The target is peptidoglycan recognition protein 1 from Rattus norvegicus.

Target sequence: CCFVVPRSEWKALPSECSKGLKKPVRYVVISHTAGSFCSSPDSCEQQARNVQLYQMKQLGWCDVAYNFLIGEDGHVYEGRGWTIKGDHTGPIWNPMSIGITFMGDYSHRVPAKRALRAALNLLKCGVSEGFLRSNYEVKGHRDVQSTLSPGDQLYEIIQSWDHYRE

Starting minibinder sequence: MRRLSPPEAFRLLDRTMRAELRGNSRRAYELYDELERRAGEKLMDYVEDFVEEVFASFDEESLREFLEEVGLDEESVESLLDTFERAYRRARRR

Modelled complex:
């Protein structure tokens, strides 16, 4: 339905995760990495690898924490994908949700329109492919955990999305 | 040994969510692990009911009625109502 940059293209380390999600998933949690931006395929592939390496080696996760990552280049990068439980929002929300992170710090910067469009298209594909409920709900990371993620600018934008529910 | 009633499950979920809201991730995972062990195949039924009724509720009266129907005692109902207030009305700030 929509193009997702596969793990092999950004040279992801093999996943060690095994716990799945039951489709269709009802919730989507939007976060930001609060780290470096990337605006080209090469830099975004490197950024996805950097995030994965940090989270696996320093935090001990079984893979990059998110189901999908979005770059300022307007591409969606495959994290754990549609069917594997993430580690993005704590033990209650992780098994109930798809975690989508924007690579960058959106406290004071508005995401590129191409990045926002990529996120919305991904969600449409999730519904079309049966991974998300047609009435899925979008939450900002700060709505469900004690965090400033996804940053004030991105948070204001996602509150305007049709599927946003606090 | 592994017999978990609906009110016991909801009390564990309440404690898990409260630990998360206070920033105590280690405690939250410990509590969730206990729930997982004791709930077995019913785990996701309890988690989905909790999230949909407690976290997504827009009406305190409806939530109280639901919690009483689950079989929670008054103290547990008041604890969950307080958790609901925090989940919807306060952002943790430093």
């Amino acid at each position: 339905c929509c193009f997702v940059v596969p793990r092999s293209e950004w040279k992801a380390l093999p996943s060690e995760c095994s716990k799945g999600l039951k489709k269709p998933v009802r919730y989507v949690v939007i976060s930001h990495t609060a780290g470096s931006f990337c605006s080209s395929p090469d830099s975004c592939e490197q950024q996805a690898r950097n995030v994965q390496l940090y989270q696996m080696k320093q935090l001990g996760w079984c893979d990059v924490a998110y189901n999908f990552l979005i770059g300022e280049d307007g591409h969606v990068y495959e994290g754990r994908g549609w069917t594997i439980k993430g580690d993005h929002t704590g033990p209650i929300w992780n098994p109930m949700s798809i975690g989508i992170t924007f690579m960058g710090d959106y406290s004071h910067r508005v995401p590129a329109k191409r990045a926002l469009r990529a996120a919305l298209n991904l969600l449409k594909c999730g519904v079309s492919e049966g991974f998300l409920r047609s009435n899925y709900e979008v939450k900002g990371h700060r709505d469900v955990q004690s965090t400033l993620s996804p940053g004030d600018q991105l948070y204001e934008i996602i509150q305007s999305w049709d599927h946003y529910r606090e | 040994m592994r017999r978990l009633s609906p009110p016991e499950a909801f009390r564990l979920l309440d404690r898990t969510m409260r630990a998360e809201l206070r920033g105590n991730s280690r405690r939250a995972y410990e509590l969730y692990d206990e729930l997982e062990r004791r709930a077995g195949e019913k785990l996701m039924d309890y988690v989905e009911d909790f999230v949909e009724e407690v976290f997504a509720s827009f009406d305190e009266e409806s939530l109280r009625e639901f919690l009483e129907e689950v079989g929670l005692d008054e103290e547990s109902v008041e604890s969950l109502l307080d958790t609901f207030e925090r989940a919807y009305r306060r952002a943790r700030r430093r």

Every structure and binding outcome described here is computed rather than measured.

Against the target, the F55K design, in full F55→K + R93→I, is predicted to perform far worse than the starting binder, which remains the template. In the template, F55 on helix 3 rests against target W93, while binder R93 has no lasting contact. With both replaced, no reliable binding arrangement emerges. Exchanging an aromatic partner of tryptophan for a charged lysine is the likelier cause, although the two substitutions are not separated.

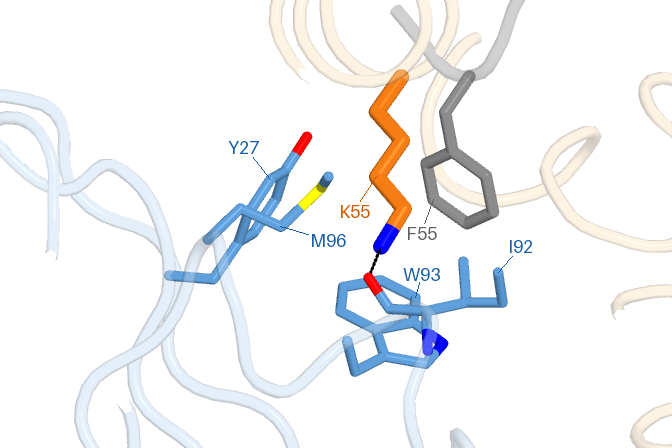
F55→K near target Y27, I92, W93 and M96, with the old binder overlaid on the new pose, the old side chain gray, the new one orange and target residues blue. These views use one predicted model apiece and draw its polar contacts as dashes; the text goes by what most predictions agree on, which may be fewer bonds.

As far as predicted binding goes, Y29→N is highly detrimental. The template's Y29, on helix 2, lies against target loop residues G90 and P91, whereas the asparagine design cannot be placed with confidence. Glycine and proline offer a good surface for a tyrosine to cover, and asparagine is probably too short to take its place.

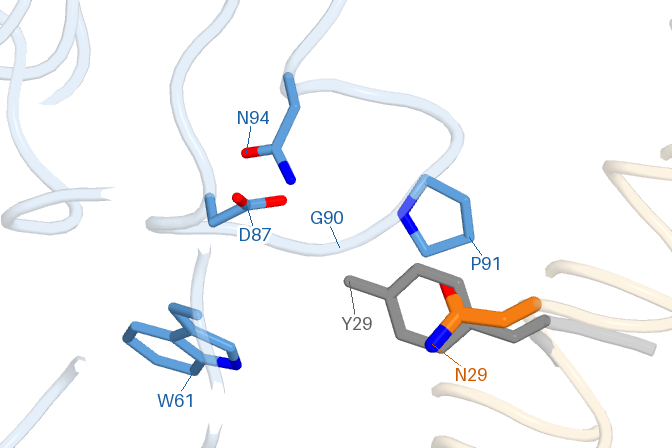
Y29→N beside target W61, D87, G90, P91 and N94.

Per the model, E20→D + A91→I probably boosts affinity slightly, and this design becomes the template. On helix 1, binder E20 leans on target P91, while the shorter D20 hydrogen-bonds to target Q145 instead. On helix 5, binder A91 has no steady partner, but isoleucine reaches target D143 and V144. The polar bond, the added nonpolar surface or both could account for the gain.

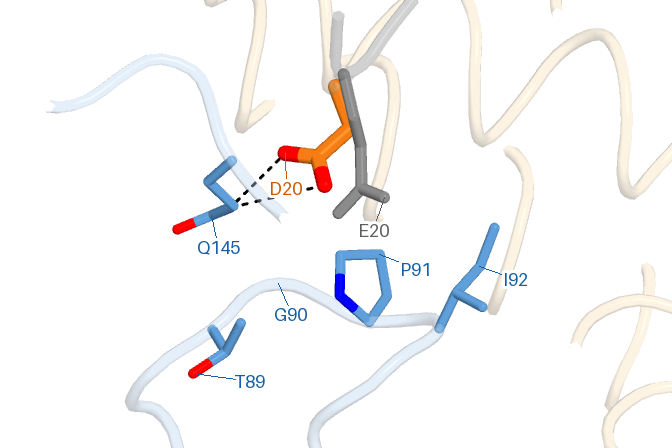
E20→D with target T89, G90, P91, I92 and Q145.

With R94→P, predicted affinity improves greatly, and the substitution is carried forward. The binder's terminal residue only grazes the target, at R142 as arginine and at R165 as proline, but the whole binder shifts. Its Y29 gains a hydrogen bond to the backbone of target G90, its Y32 meets target I92, and its E36 forms a salt bridge with target K85. Binder L13, M44 and V47 leave target I92, P95 and M96, respectively. The benefit seems to come from this reseating more than from any contact of proline itself.

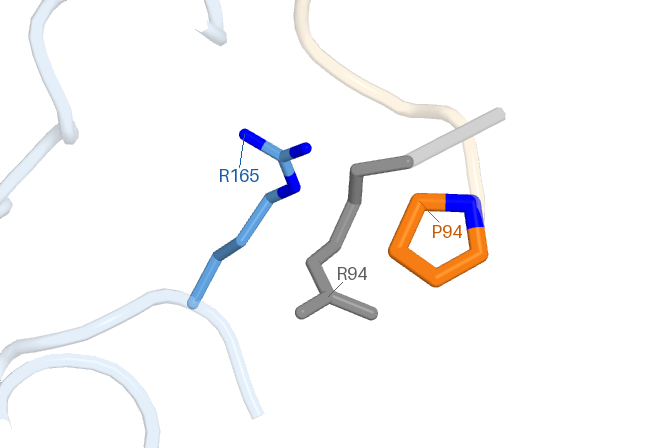
R94→P near target R165, with the old binder overlaid on the new pose.

Y29→F is predicted to be a major setback. The template's tyrosine covers target G90 and P91 and hydrogen-bonds to both the G90 backbone and target N94. Phenylalanine keeps the ring, yet the design has no dependable pose. Because only the hydroxyl is removed, its hydrogen bonding appears central to holding the binder on this loop.

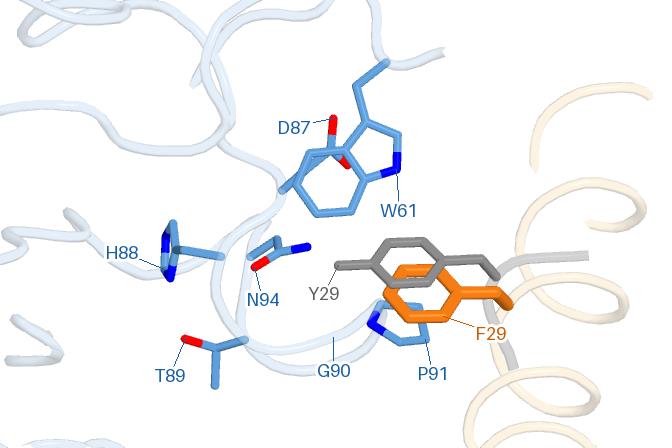
Y29→F among target D87, H88, T89, G90, P91 and N94.

The D20→A + L21→G + Y29→Q design is computed to perform far worse than the template. It removes the side chain that bonds to target Q145 and the tyrosine that engages target G90, P91 and N94, and no convincing complex results. Binder L21 has no steady contact, though glycine there may loosen helix 1. Losing Y29 could suffice, given the single substitutions, but the other two may contribute.

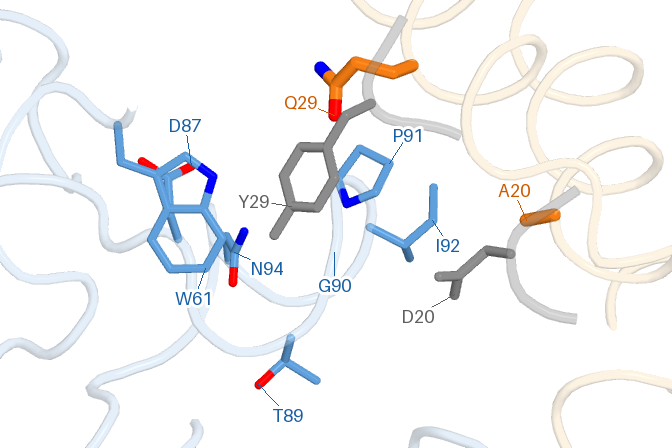
Y29→Q and D20→A with target D87, G90, P91, I92 and N94.

For modelled binding, Y29→D + S79→E is strongly detrimental. Binder S79 does not engage the target in the template, so suspicion for the loss of a reliable pose falls on position 29. Aspartate lacks tyrosine's ring and reach, and its charged side chain cannot donate a hydrogen bond as the hydroxyl can.

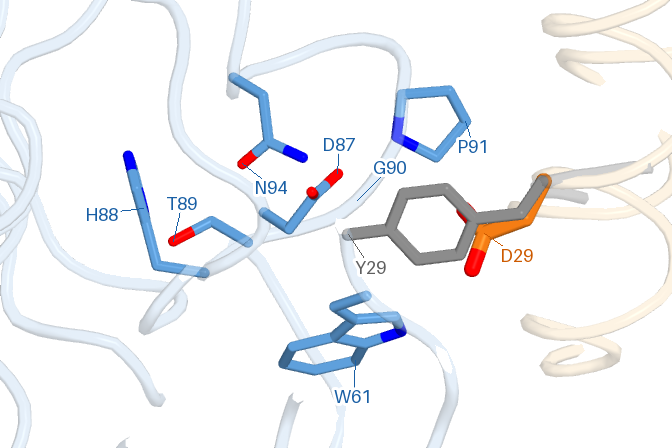
Y29→D near target W61, D87, G90, P91 and N94.

According to the model, K42→E + A87→G + P94→R probably raises affinity a little, and the design becomes the template. Binder positions 42 and 87 have no lasting target contact before or after, and restoring R94 removes a glancing touch on target R165. These contacts do not explain the gain. They do suggest that proline at 94, despite its earlier effect, is dispensable in this setting.

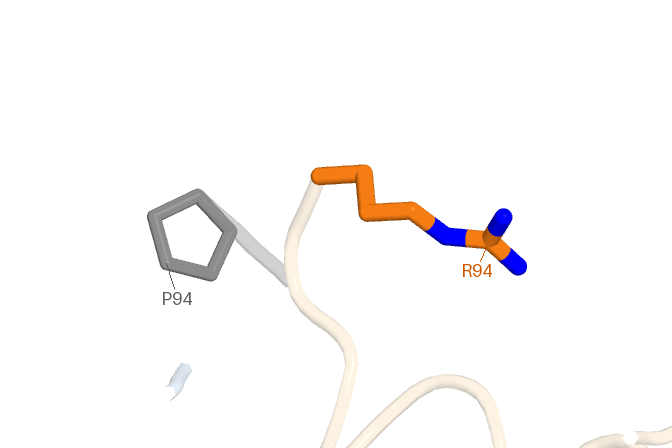
P94→R, with the old binder overlaid on the new pose and no target residue close enough to draw.

After M44→L, predicted affinity is maintained, and the template stays. Neither side chain at this helix 3 position holds onto the target. Elsewhere, binder D20 gains contact with target I92 and binder E48 leaves target P95, among other adjustments that make no evident net difference.

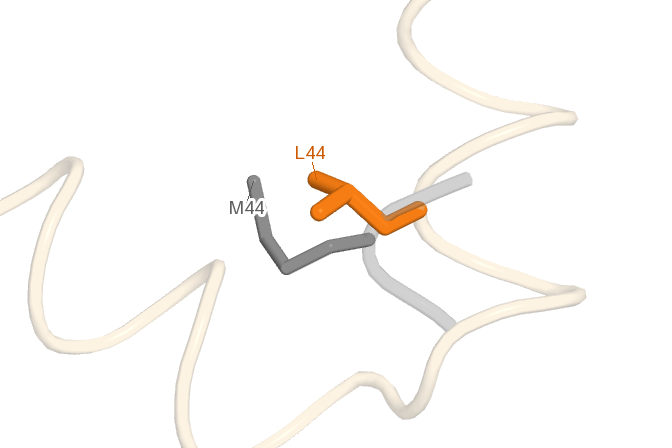
M44→L, with no target residue near enough to show.

Y29→N, made on the present template, is expected to be a severe setback. Asparagine merely brushes target P91, giving up tyrosine's close packing and its hydrogen bonds to target G90 and N94. New contacts from binder D20 and F55 to target I92 do not compensate. A polar group apparently helps here only when a side chain carries it far enough.

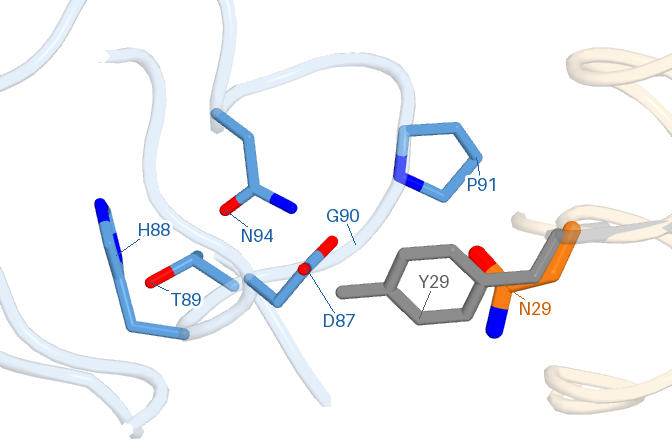
Y29→N with target D87, H88, T89, G90, P91 and N94.

Against the target, T83→S + Y88→F is predicted to perform on par with the template and is not adopted. Neither helix 5 position makes steady contact in either form. This tyrosine, unlike binder Y29, can lose its hydroxyl, presumably because it has no target partner.

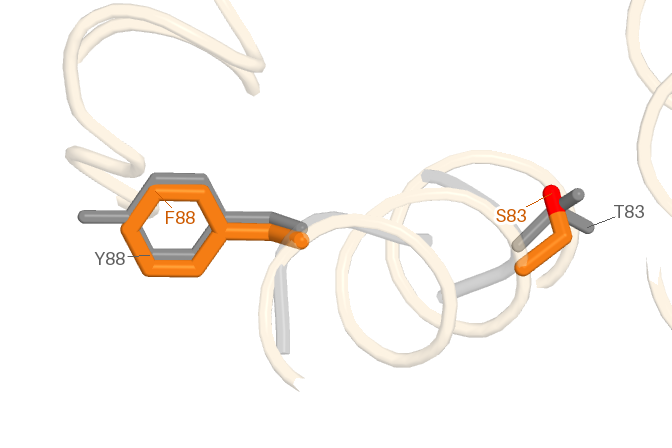
T83→S and Y88→F, with no target residue within drawing range.

As far as computed binding goes, R37→E + T83→S is neutral, leaving the template unchanged. Both positions stay out of steady contact, which may be why even a charge reversal is tolerated. Binder F55 and F84 pick up contacts with target I92 without apparent benefit.

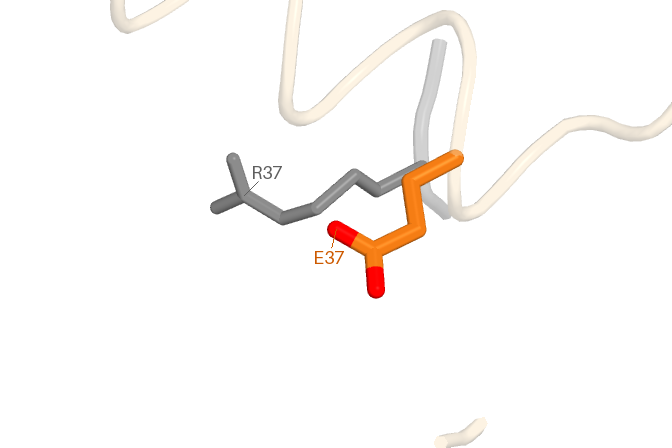
R37→E, with no target residue close enough to appear.

Per the model, I91→Y probably does not alter affinity, so isoleucine is retained. Both side chains sit against target W93 and V144. Isoleucine seems to cover this nonpolar patch adequately already. With tyrosine, binder S25 gains a hydrogen bond to target Q145, while binder R90 loses its hold on target V144.

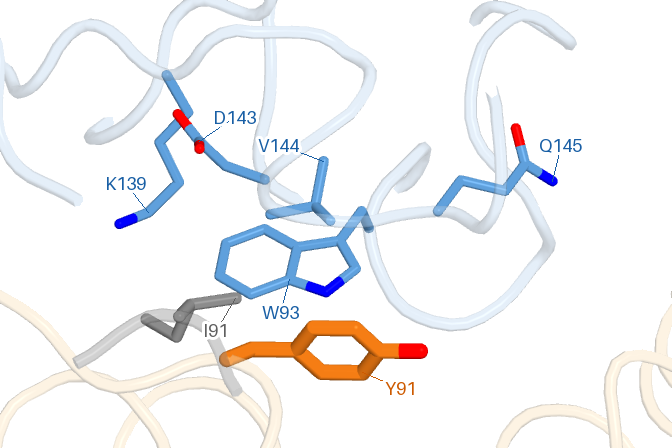
I91→Y beside target W93, K139, D143, V144 and Q145.

With M17→V + E48→Y, predicted affinity worsens. Binder V17 still touches target I92, as methionine does. Binder Y48 keeps glutamate's contact with target P95 and adds target M96 and a hydrogen bond to the I92 backbone. However, the binder shifts, losing the hydrogen bonds from its Y29 to target G90 and its R90 to target V144, along with the salt bridge from its E36 to target K85. Local gains seem to be outweighed by poorer overall seating, though neither substitution can be blamed alone.

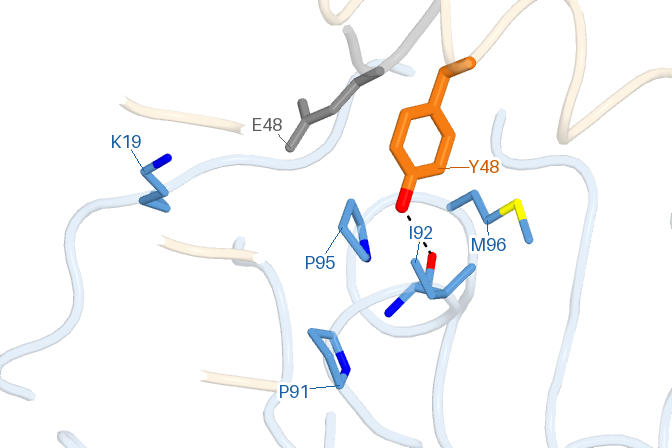
E48→Y with target K19, P91, I92, P95 and M96.

R37→E + D82→E + Y88→F is predicted to be a wash, and the template stands. None of the three positions engages the target steadily, before or after. Binder E48 trades its contact with target P95 for a salt bridge to target K22, one of several rearrangements with little combined effect.

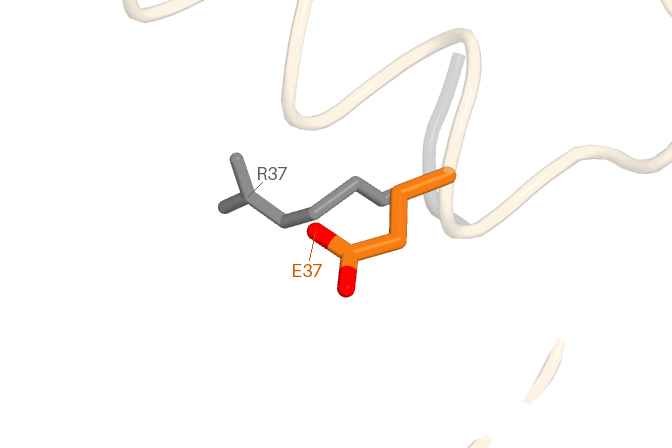
R37→E, shown without target residues because none is near enough.

The A56→W design is modelled to perform about as well as the template and is not kept. Alanine on helix 3 only skims target R26 and Y27, whereas tryptophan lies against both and extends to target N135 and E137. Meanwhile, binder V51 leaves target M96 and binder R90 leaves target V144. The larger footprint may simply be offset by these losses.

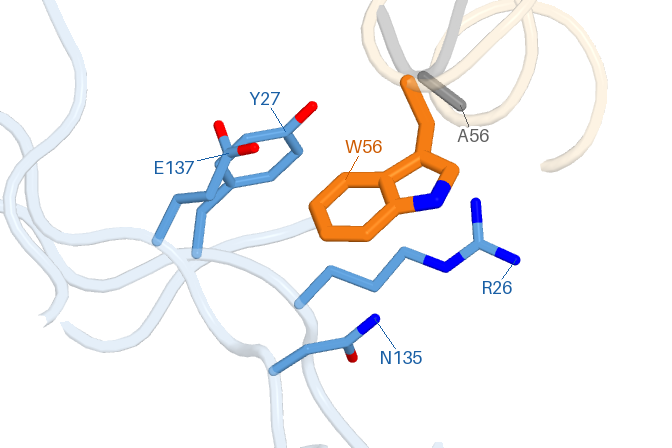
A56→W against target R26, Y27, N135 and E137.

For predicted binding, I91→F is neutral, and the template keeps isoleucine. Phenylalanine preserves the contact with target W93, exchanges target V144 for Y27 and K139, and makes a backbone hydrogen bond to K139. Binder F55, in turn, loses its contacts with target Y27 and M96. As with tyrosine, an aromatic ring appears acceptable here but offers no advantage.

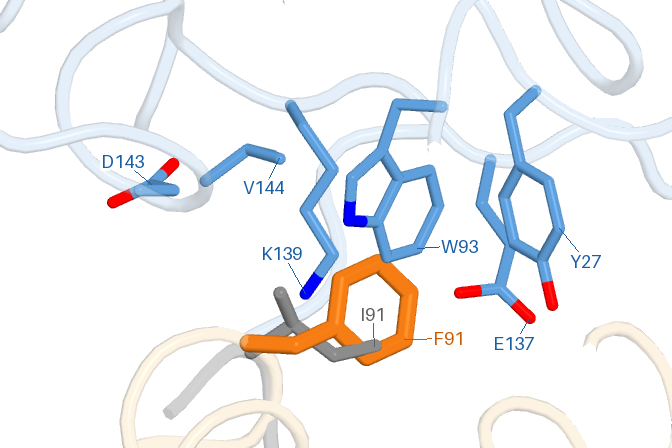
I91→F among target Y27, W93, E137, K139, D143 and V144.

In the model, E48→D probably leaves affinity unchanged, and it is not carried forward. The shorter acid loses glutamate's contact with target P95, while binder R94 gains a salt bridge to target E166. Either the P95 contact is worth little or the new pairing makes up for it.

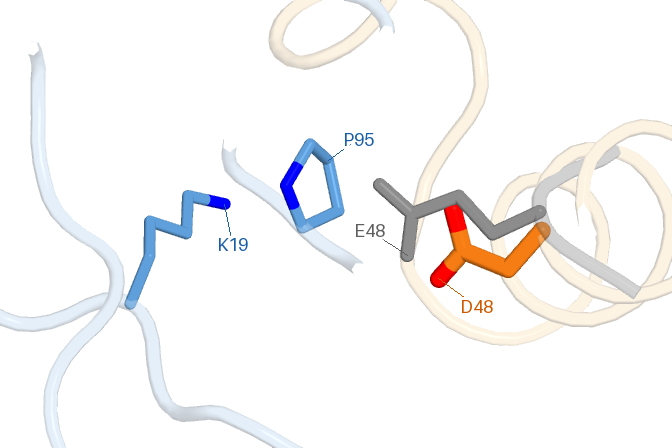
E48→D near target K19 and P95.

With M17→E + A39→V + I91→F, expected affinity worsens. Binder F91 again meets target Y27, W93 and K139, as it does in the neutral single substitution, and binder position 39 has no steady contact in either form. Binder E17 still touches target I92, but brings a charge where methionine offers a nonpolar surface. That mismatch is a plausible cause, although an effect of V39 or of the combination is not excluded.

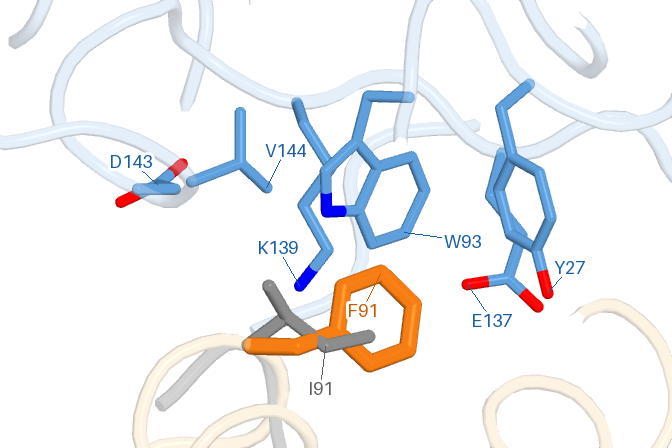
I91→F with target Y27, W93, K139 and V144.

The best design overall is the template produced by K42→E + A87→G + P94→R. Its net substitutions are E20→D + K42→E + A87→G + A91→I, and it is predicted to bind far better than the starting binder, with a confidently modelled interface.

Final sequence: MRRLSPPEAFRLLDRTMRADLRGNSRRAYELYDELERRAGEELMDYVEDFVEEVFASFDEESLREFLEEVGLDEESVESLLDTFERGYRRIRRR

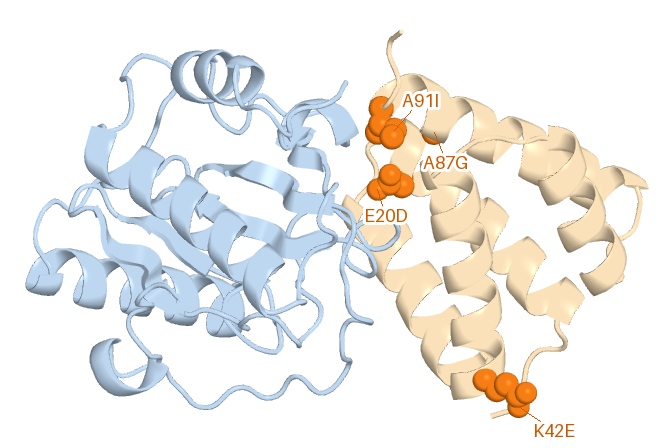
The whole final complex, with the target pale blue, the binder pale orange and side chains that differ from the start as orange spheres.

Above all, the predictions favor tyrosine at binder position 29, covering target G90 and P91 and hydrogen-bonding to the G90 backbone and target N94. Every design with phenylalanine, asparagine, glutamine or aspartate there fares far worse. Binder A28 and Y32 also contact target P91, and binder M17 meets target I92. A long nonpolar side chain seems preferable at 17, although valine and glutamate appear only alongside other substitutions. Around target W93, the predictions favor keeping binder F55, rather than lysine, and a sizeable hydrophobic residue at binder position 91, where isoleucine, tyrosine and phenylalanine serve about equally.

Polar contacts surround this core in the modelled complex: binder D20 with target Q145, binder E36 with target K19 and K85, binder D49 with target K22, and binder R90, R92 and R93 with the target's V144 backbone, E137 and Y155, respectively. Their individual worth is not isolated. Substitutions away from the interface mostly change little, although one at the binder's C-terminus can reseat the whole chain. The predictions favor keeping charge off the nonpolar contacts and avoiding added bulk that gains local packing at the expense of Y29's hydrogen bond to the target loop.